Interviewer: What surface does the binder cover? The target is a Syndetin C-terminal domain-containing protein from Mesangiospermae, possibly just one domain of it.

Target sequence: MWMQHACQIQDLLLEYGLEIVAETLIEGLSHVRRCTDEGRALMSLDLQVLINGLQHFVSINVKPKLQTVETFVKAYYLPETEYVHWARSHPEYSKTQVIGLVNLVAMTKSWKRKIRLEVLEKIEASVI

Starting binder sequence: SERARALIEIWARARPFLRRYFGGEDDDEEVRRVFARVNPELRDILRVALEPEDFARFERLLQ

Co-folded model of the target and the binder:
Amino acid sequence: MWMQHACQIQDLLLEYGLEIVAETLIEGLSHVRRCTDEGRALMSLDLQVLINGLQHFVSINVKPKLQTVETFVKAYYLPETEYVHWARSHPEYSKTQVIGLVNLVAMTKSWKRKIRLEVLEKIEASVI
Amino acid sequence: SERARALIEIWARARPFLRRYFGGEDDDEEVRRVFARVNPELRDILRVALEPEDFARFERLLQ
């Protein structure tokens, strides 16, 4: 019985560690200032390679723990009109992380300045 | 300790992934700053849970 509790505690530590890694990856990715559509697609593939590689070292399922990273990477492809709703639907991301993503996308895809400012303003207002 | 060593392998692979996607002349510094924000509570747990050799390896990965 206590061996089962000890195994459960160690699995919780591993899950916690993966959650911290996911948060660290999202934080770092929110600082990326340049990307192409092809570069972002390669990033998505590299993330799957990372997930699959990590799976070799742990018995718990890695993919669900890094799902937030996948979702953040894929949000690059959202249309201009979707980011405000997406931000409100994903409270797991900080306001600064979402702003970093929108700034990357707006710059890379040459959004009109008015549209960029409107989207950012609405995102700032939604986390009050 | 086997699961603790798995955490070391996880971090060892995460840093090169993140570094690949930073642009600009300050890439290594930005990666170091992001990784320097590793949760102190996790570090304290690993200090107790890992053998000194494995903890030293973990600390080197964060630099």
């Amino acid at each position: 019985m206590w061996m089962q509790h000890a195994c459960q505690i160690q699995d919780l530590l591993l899950e916690y560690g993966l959650e911290i890694v996911a948060e660290t990856l999202i934080e770092g990715l929110s600082h990326v200032r340049r990307c192409t559509d092809e570069g972002r697609a390669l990033m998505s593939l590299d993330l799957q390679v990372l997930i699959n590689g990590l799976q070799h070292f742990v018995s718990i399922n890695v993919k669900p723990k890094l799902q937030t990273v996948e979702t953040f990477v894929k949000a690059y492809y959202l249309p201009e009109t979707e980011y405000v709703h997406w931000a409100r639907s994903h409270p797991e991301y900080s306001k600064t992380q979402v702003i970093g993503l929108v700034n990357l996308v707006a710059m890379t895809k040459s959004w009109k300045r008015k549209i960029r400012l409107e989207v950012l303003e609405k995102i700032e207002a939604s986390v009050i | 300790s086997e699961r603790a060593r798995a955490l070391i392998e996880i971090w060892a692979r995460a840093r090169p992934f993140l570094r690949r996607y930073f642009g600009g002349e300050d890439d290594d510094e930005e990666v170091r700053r992001v990784f320097a924000r590793v949760n102190p509570e996790l570090r304290d747990i690993l200090r107790v849970a890992l053998e000194p050799e494995d903890f030293a390896r973990f600390e080197r990965l964060l630099q």

Designer: It covers a mostly helical face, rich in leucines and bordered by polar residues such as the target's Asp11, Glu27 and Asp46. The binder has 63 residues, and its first helix makes most of the contacts, with its second alongside. Every structure and outcome here comes from computer prediction, not measurement.

Interviewer: With the starting design as the current lead, is the Trp11Ala, Tyr21His mutant a worse binder?

Designer: Yes, it is predicted to bind worse. In the first helix, Trp11 covers the target's Ile20, Val21 and Thr24, while Tyr21 touches Met43 and hydrogen-bonds to Asp46. The mutant has no reliable placement. Losing the large indole may cost hydrophobic contact, but the edits cannot be separated.

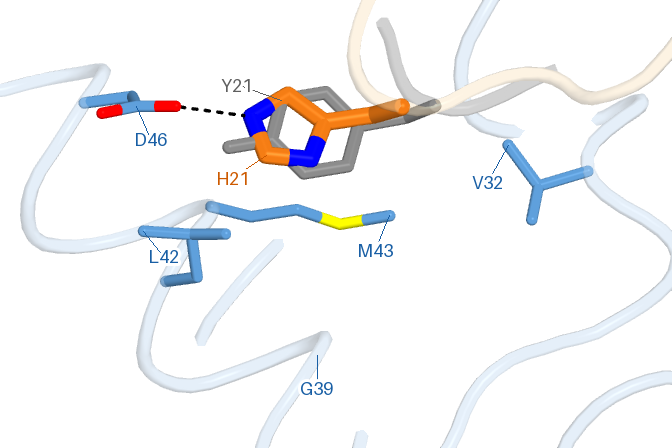
Tyr21His near the target's Met43 and Asp46, with the old side chain gray, the new one orange and target residues blue. Dashes in these pictures mark polar contacts in a single prediction; a bond that most other predictions lack is treated as absent in the text.

Interviewer: How does Trp11Ala with Phe22Met alter recognition of the target?

Designer: Predicted recognition worsens. The binder's Phe22 lays its ring against the target's Gly28 and His31, and the mutant's position is uncertain. Both mutants lacking Trp11 decline, which casts suspicion on the alanine without isolating it.

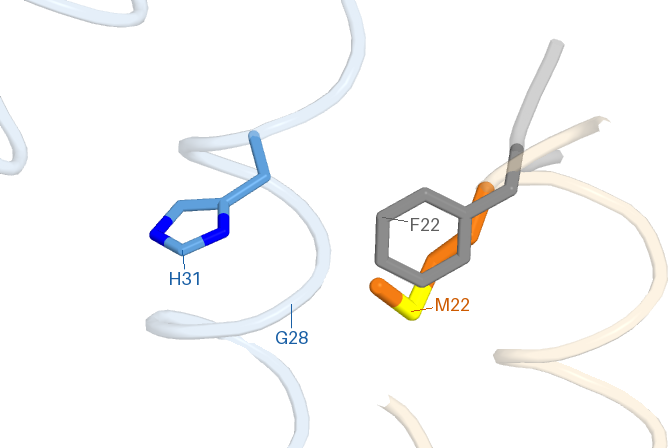
Phe22Met beside the target's Gly28 and His31.

Interviewer: Would Glu9Val be worth keeping?

Designer: No, modelled binding declines. The binder's Glu9 rests against the target's Phe57, and with valine no dependable arrangement emerges. A short, branched side chain may reach the ring less easily and suit the first helix less well.

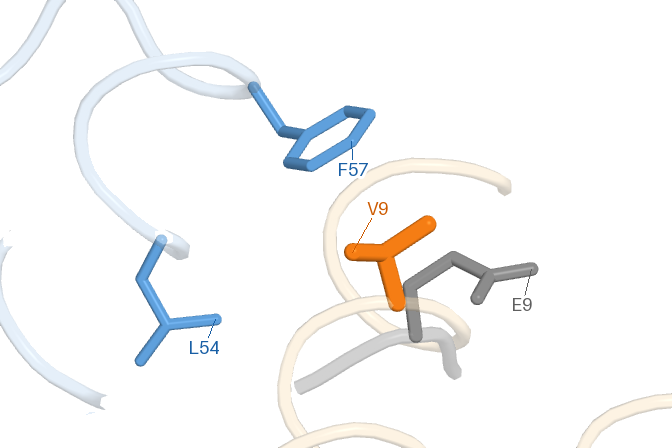
Glu9Val with the target's Leu54 and Phe57.

Interviewer: Does Leu7Tyr with Asn39Met raise, lower or preserve binding?

Designer: It lowers it in the prediction. The binder's Leu7 fits against the target's Leu14 and Gly17, and Asn39, in the second helix, hydrogen-bonds to the target's Tyr16. The new contacts are uncertain. Tyrosine may crowd the site, and methionine lacks asparagine's hydrogen-bonding amide.

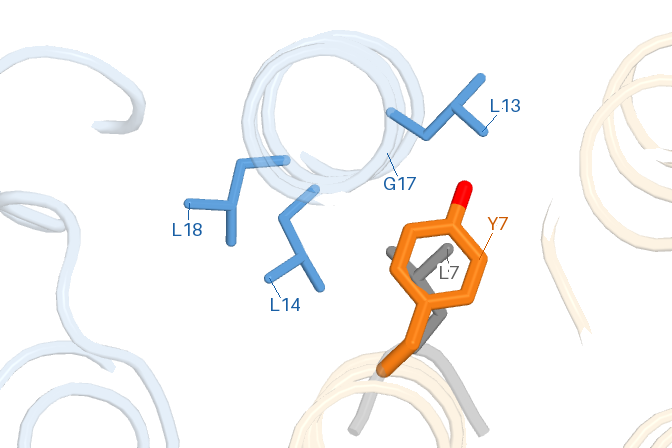
Leu7Tyr near the target's Leu14 and Gly17.

Interviewer: How does the Phe17Ile, Val34Ala, Ile45Leu mutant compare with the current lead?

Designer: Its predicted affinity falls short. The binder's Phe17 sits among the target's Leu25, Asp46, Leu47 and Leu50. In the second helix, Val34 meets the target's Thr24 and Gly28, and Ile45 meets Leu13. The mutant cannot be placed with confidence. Smaller side chains may leave gaps, though no single edit can be blamed.

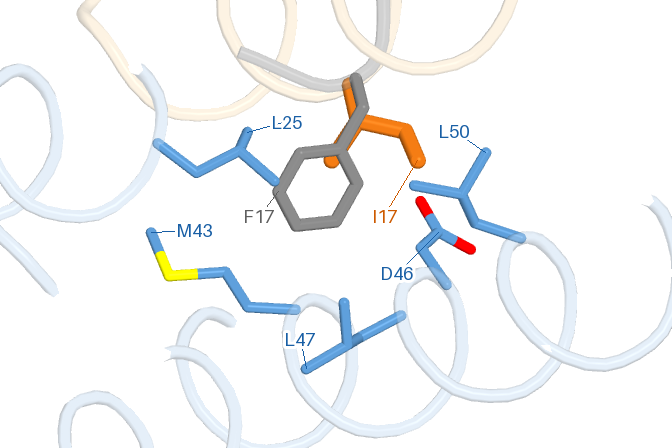
Phe17Ile among the target's Leu25, Asp46, Leu47 and Leu50.

Interviewer: Does Ser1Ala make a worse binder?

Designer: Yes, the prediction is worse. Ser1, at the binder's tip, only grazes the target's Gln10, yet the mutant has no trustworthy placement. The contacts do not explain this.

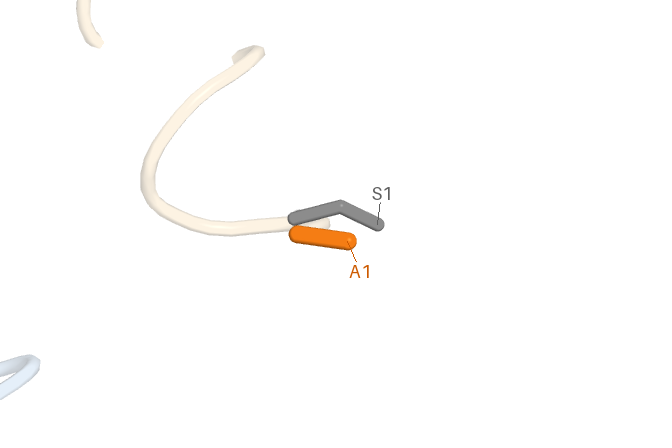
Ser1Ala, with no target residue close enough to draw.

Interviewer: What does Leu18Tyr with Tyr21Val do to recognition?

Designer: Computed recognition worsens, and the binding arrangement is unresolved. The binder's Leu18 lies against the target's Gly28 and Leu29, where tyrosine may be too bulky. Valine at 21 also cannot supply the side-chain hydrogen bond to the target's Asp46. Either could matter.

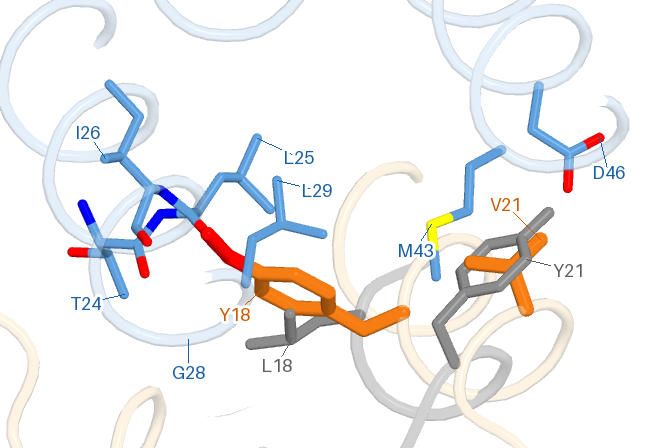
Leu18Tyr and Tyr21Val near the target's Gly28, Leu29, Met43 and Asp46.

Interviewer: Is Pro16Asp worth adopting?

Designer: Yes, predicted binding improves, and this becomes the current lead. Neither residue makes steady target contact. Elsewhere, the binder's Ala14 gains the target's Leu25, Phe17 gains Leu29 and Val38 gains Ile20, while the binder's Asn39 and Leu42 let go of Tyr16. Proline interrupts a helix's backbone hydrogen bonding, so removing it may let the first helix sit better.

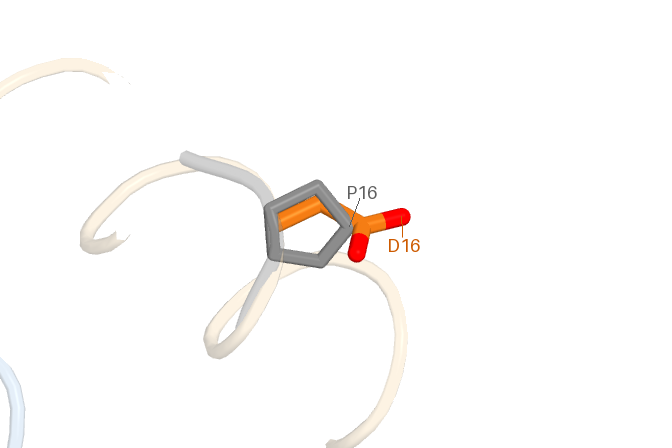
Pro16Asp, with no target residue within drawing range.

Interviewer: Does Val38Ala raise, lower or preserve binding?

Designer: It roughly preserves predicted binding, so the lead stands. Alanine, in the second helix, only brushes the target's Ile20, which valine contacts properly, and the binder's Leu18 loses the target's Leu25. The valine's bulk appears dispensable.

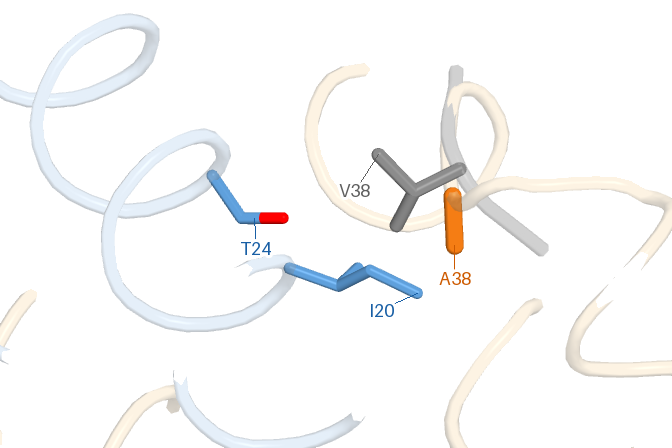
Val38Ala beside the target's Ile20 and Thr24.

Interviewer: How does the Glu9Phe, Ile10Trp, Glu41Ile mutant compare?

Designer: It falls far short in predicted affinity. The binder's Glu9 meets the target's Phe57, Ile10 nestles among Leu18, Val21 and Leu54, and Glu41 has no steady partner. No reliable complex emerges. Adjacent large rings may disturb the first helix's fit, but the cause is not isolated.

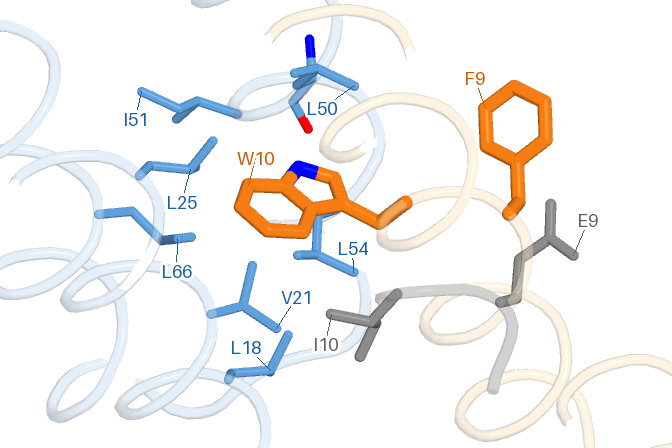
Ile10Trp and Glu9Phe near the target's Leu18, Val21 and Leu54.

Interviewer: Is the Tyr21His, Val38Ala, Glu41Lys mutant a worse binder than the current lead?

Designer: No, it is predicted to bind better, and all three edits carry forward. His21 keeps tyrosine's contact with the target's Met43 and hydrogen bond to Asp46. Ala38 skims the target's Ile20 and Thr24, while the binder's Phe17 and Leu18 lose Leu29 and Leu25 respectively. Lys41, in the second helix, forms a new salt bridge with the target's Glu23. That charge match is a plausible contributor, though it is not tested alone.

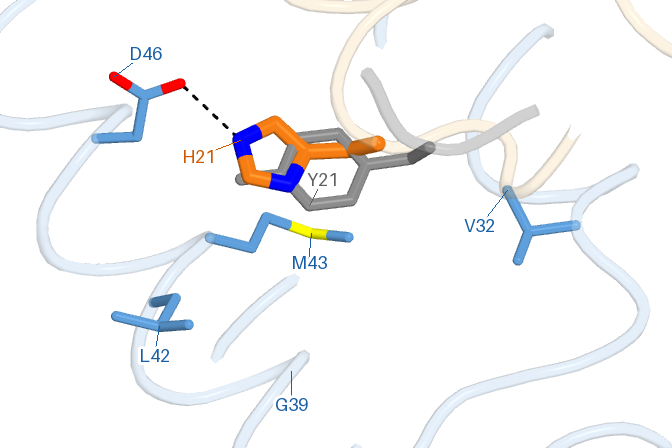
Tyr21His with the target's Met43 and Asp46.

Interviewer: How does Phe17His alter recognition?

Designer: Predicted recognition worsens. Histidine stays against the target's Asp46, Leu47 and Leu50 but loses Met43, while the binder's His21 picks up the target's Leu42. A smaller, polar ring probably suits this leucine-lined patch less well.

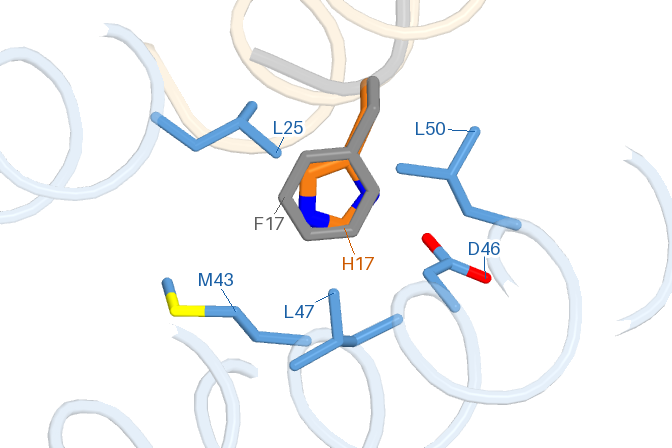
Phe17His among the target's Met43, Asp46, Leu47 and Leu50.

Interviewer: Would the binder's Leu42Gln be worth keeping?

Designer: Not especially, as computed binding barely changes, and it is left out. Glutamine touches the target's Ile20 just as leucine does. The binder's Trp11 gains the target's Thr24, and Glu30 loses His31. This second-helix position seems to tolerate polarity.

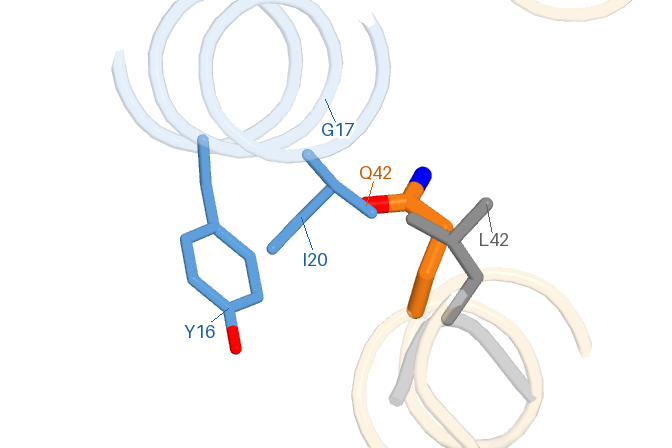
Leu42Gln near the target's Tyr16 and Ile20.

Interviewer: Does Lys41Arg with Ala49Leu raise, lower or preserve binding?

Designer: It raises predicted binding, and both join the lead. Arginine keeps the salt bridge to the target's Glu23, adds a hydrogen bond to Tyr16 and leans on Ile20. Leu49, further along the second helix, keeps alanine's contact with the target's Leu13 and reaches Gln10. The binder's Val48 also gains Leu13, and Arg3 sits closer against Asp11. Greater reach may help at both positions, but their shares are unknown.

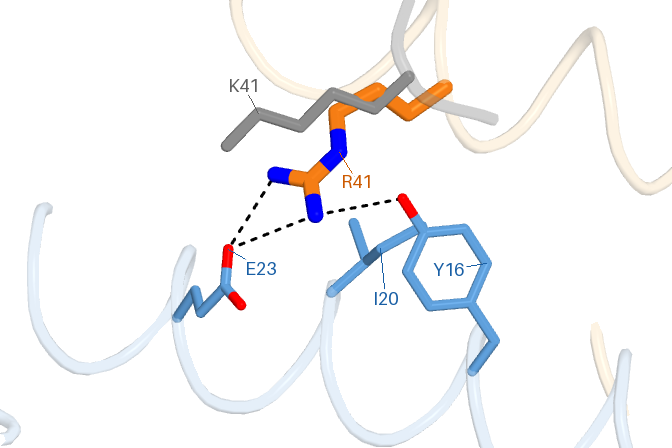
Lys41Arg with the target's Tyr16, Ile20 and Glu23.

Interviewer: How does the Arg3His, Leu7Phe, Ile45Arg mutant compare with the current lead?

Designer: It falls short in modelled affinity. His3 keeps the hydrogen bond to the target's Gln10 but loses the salt bridge to Asp11. Phe7 touches the target's Leu14 and Gly17, as leucine does. Arg45 gives up isoleucine's hold on the target's Leu13 and Tyr16. Neighbouring contacts shift both ways, and the lost charge pair and hydrophobic cover are both plausible causes.

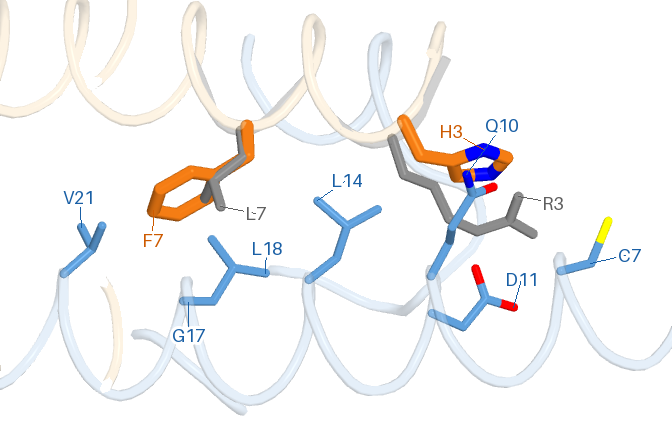
Arg3His and Leu7Phe near the target's Gln10, Asp11, Leu14 and Gly17.

Interviewer: Is the binder worse after Phe35Met?

Designer: No, it is predicted to bind better, and the edit is kept. Methionine, in the second helix, makes only glancing contact with the target's Thr24, where phenylalanine rests, and the binder's Val34 and Ala38 lose that threonine. However, the binder's Trp11 gains Thr24, Phe17 regains Leu29 and Leu18 regains Leu25. A slimmer, flexible side chain may let the first helix settle closer.

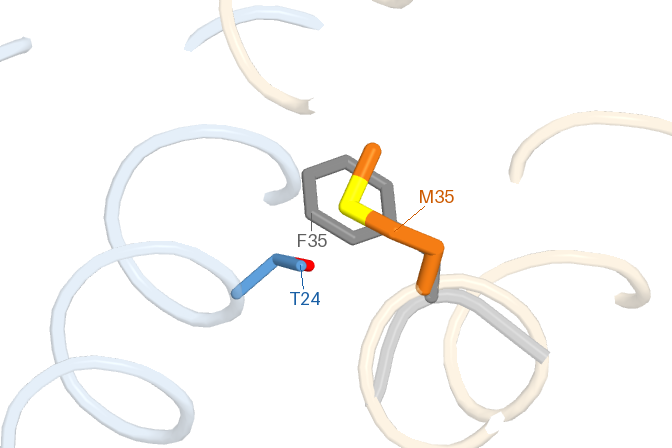
Phe35Met beside the target's Thr24.

Interviewer: What does Glu2Arg do to recognition?

Designer: Predicted recognition is essentially unchanged, so the lead stays. Neither side chain, at the start of the first helix, engages the target steadily, so the reversed charge presumably has nothing to pair with.

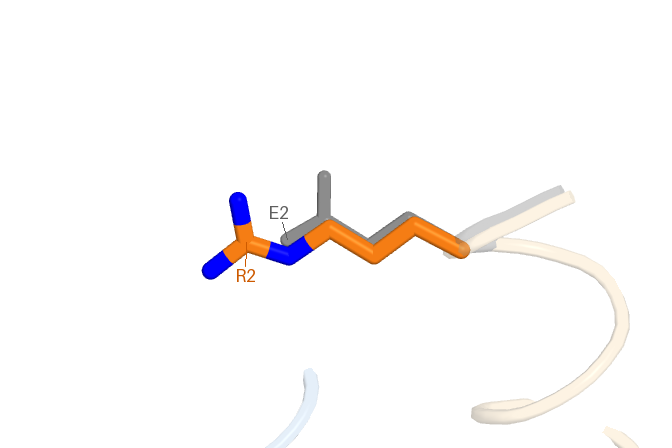
Glu2Arg, with no target residue near enough to show.

Interviewer: Would Ile10Trp with Phe17Leu be worth keeping?

Designer: No, expected binding declines. Trp10 keeps the target's Leu18, Val21 and Leu54 and adds Leu50 and Leu66. But Leu17 holds only the target's Asp46 and Leu47, losing Leu29 and Leu50. The binder's Glu9 and Arg13 leave the target's Phe57, and Arg13 trades Leu54 for Leu50. Tryptophan may displace its neighbours while leucine underfills its site, so extra contacts at one position need not help overall.

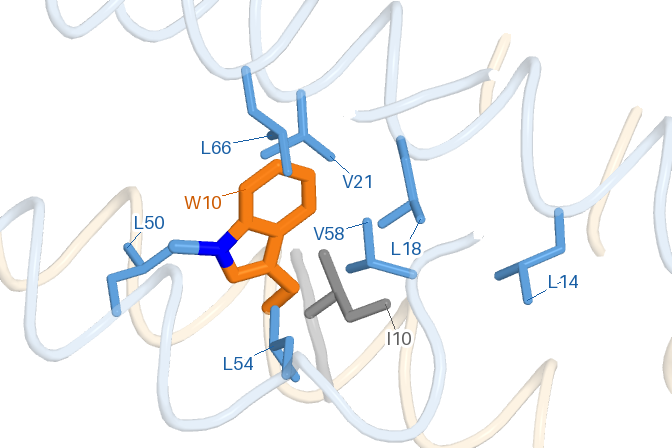
Ile10Trp among the target's Leu18, Val21, Leu50, Leu54 and Leu66.

Interviewer: Which design comes out best overall?

Designer: The lead carrying Pro16Asp, Tyr21His, Phe35Met, Val38Ala, Glu41Arg and Ala49Leu. It is predicted to bind far better than the start, with a confidently modelled interface.

Final sequence: SERARALIEIWARARDFLRRHFGGEDDDEEVRRVMARANPRLRDILRVLLEPEDFARFERLLQ

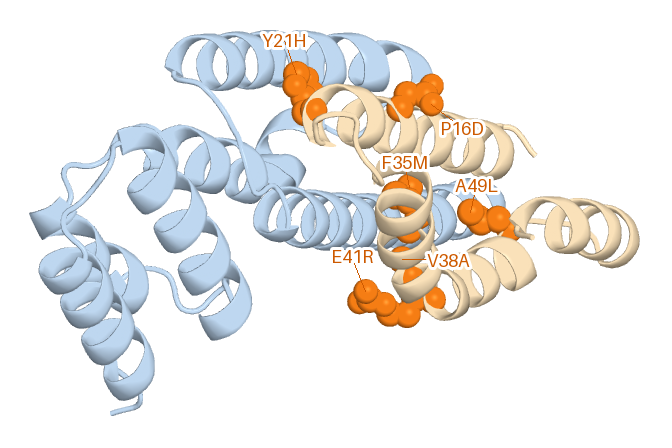
The final complex, with the target pale blue, the binder pale orange and side chains that differ from the start as orange spheres.

Interviewer: What does this target want from a binder?

Designer: The predictions favor a hydrophobic stripe on the binder's first helix: Leu7, Ile10, Trp11, Phe17, Leu18 and Phe22, with Glu9 and Arg13 against the target's Phe57. On the second helix, they favor aliphatic residues at 45, 48 and 49 over the target's Leu13, and methionine over phenylalanine at 35.

Around that core, they favor positive side chains at binder positions 3, 20, 37 and 41, facing the target's Asp11, Asp46, Glu27 and Glu23 respectively, and a hydrogen-bonding ring at 21 for Asp46. Binder positions 2, 38 and 42 tolerate the changes tried.

They disfavor proline at binder position 16, valine at 9 and histidine at 17. Mutants that shrink Trp11 or Phe17, enlarge Leu7, Ile10 or Leu18, or put a charge at 45 also fare worse in the predictions, though that evidence comes mostly from combined edits.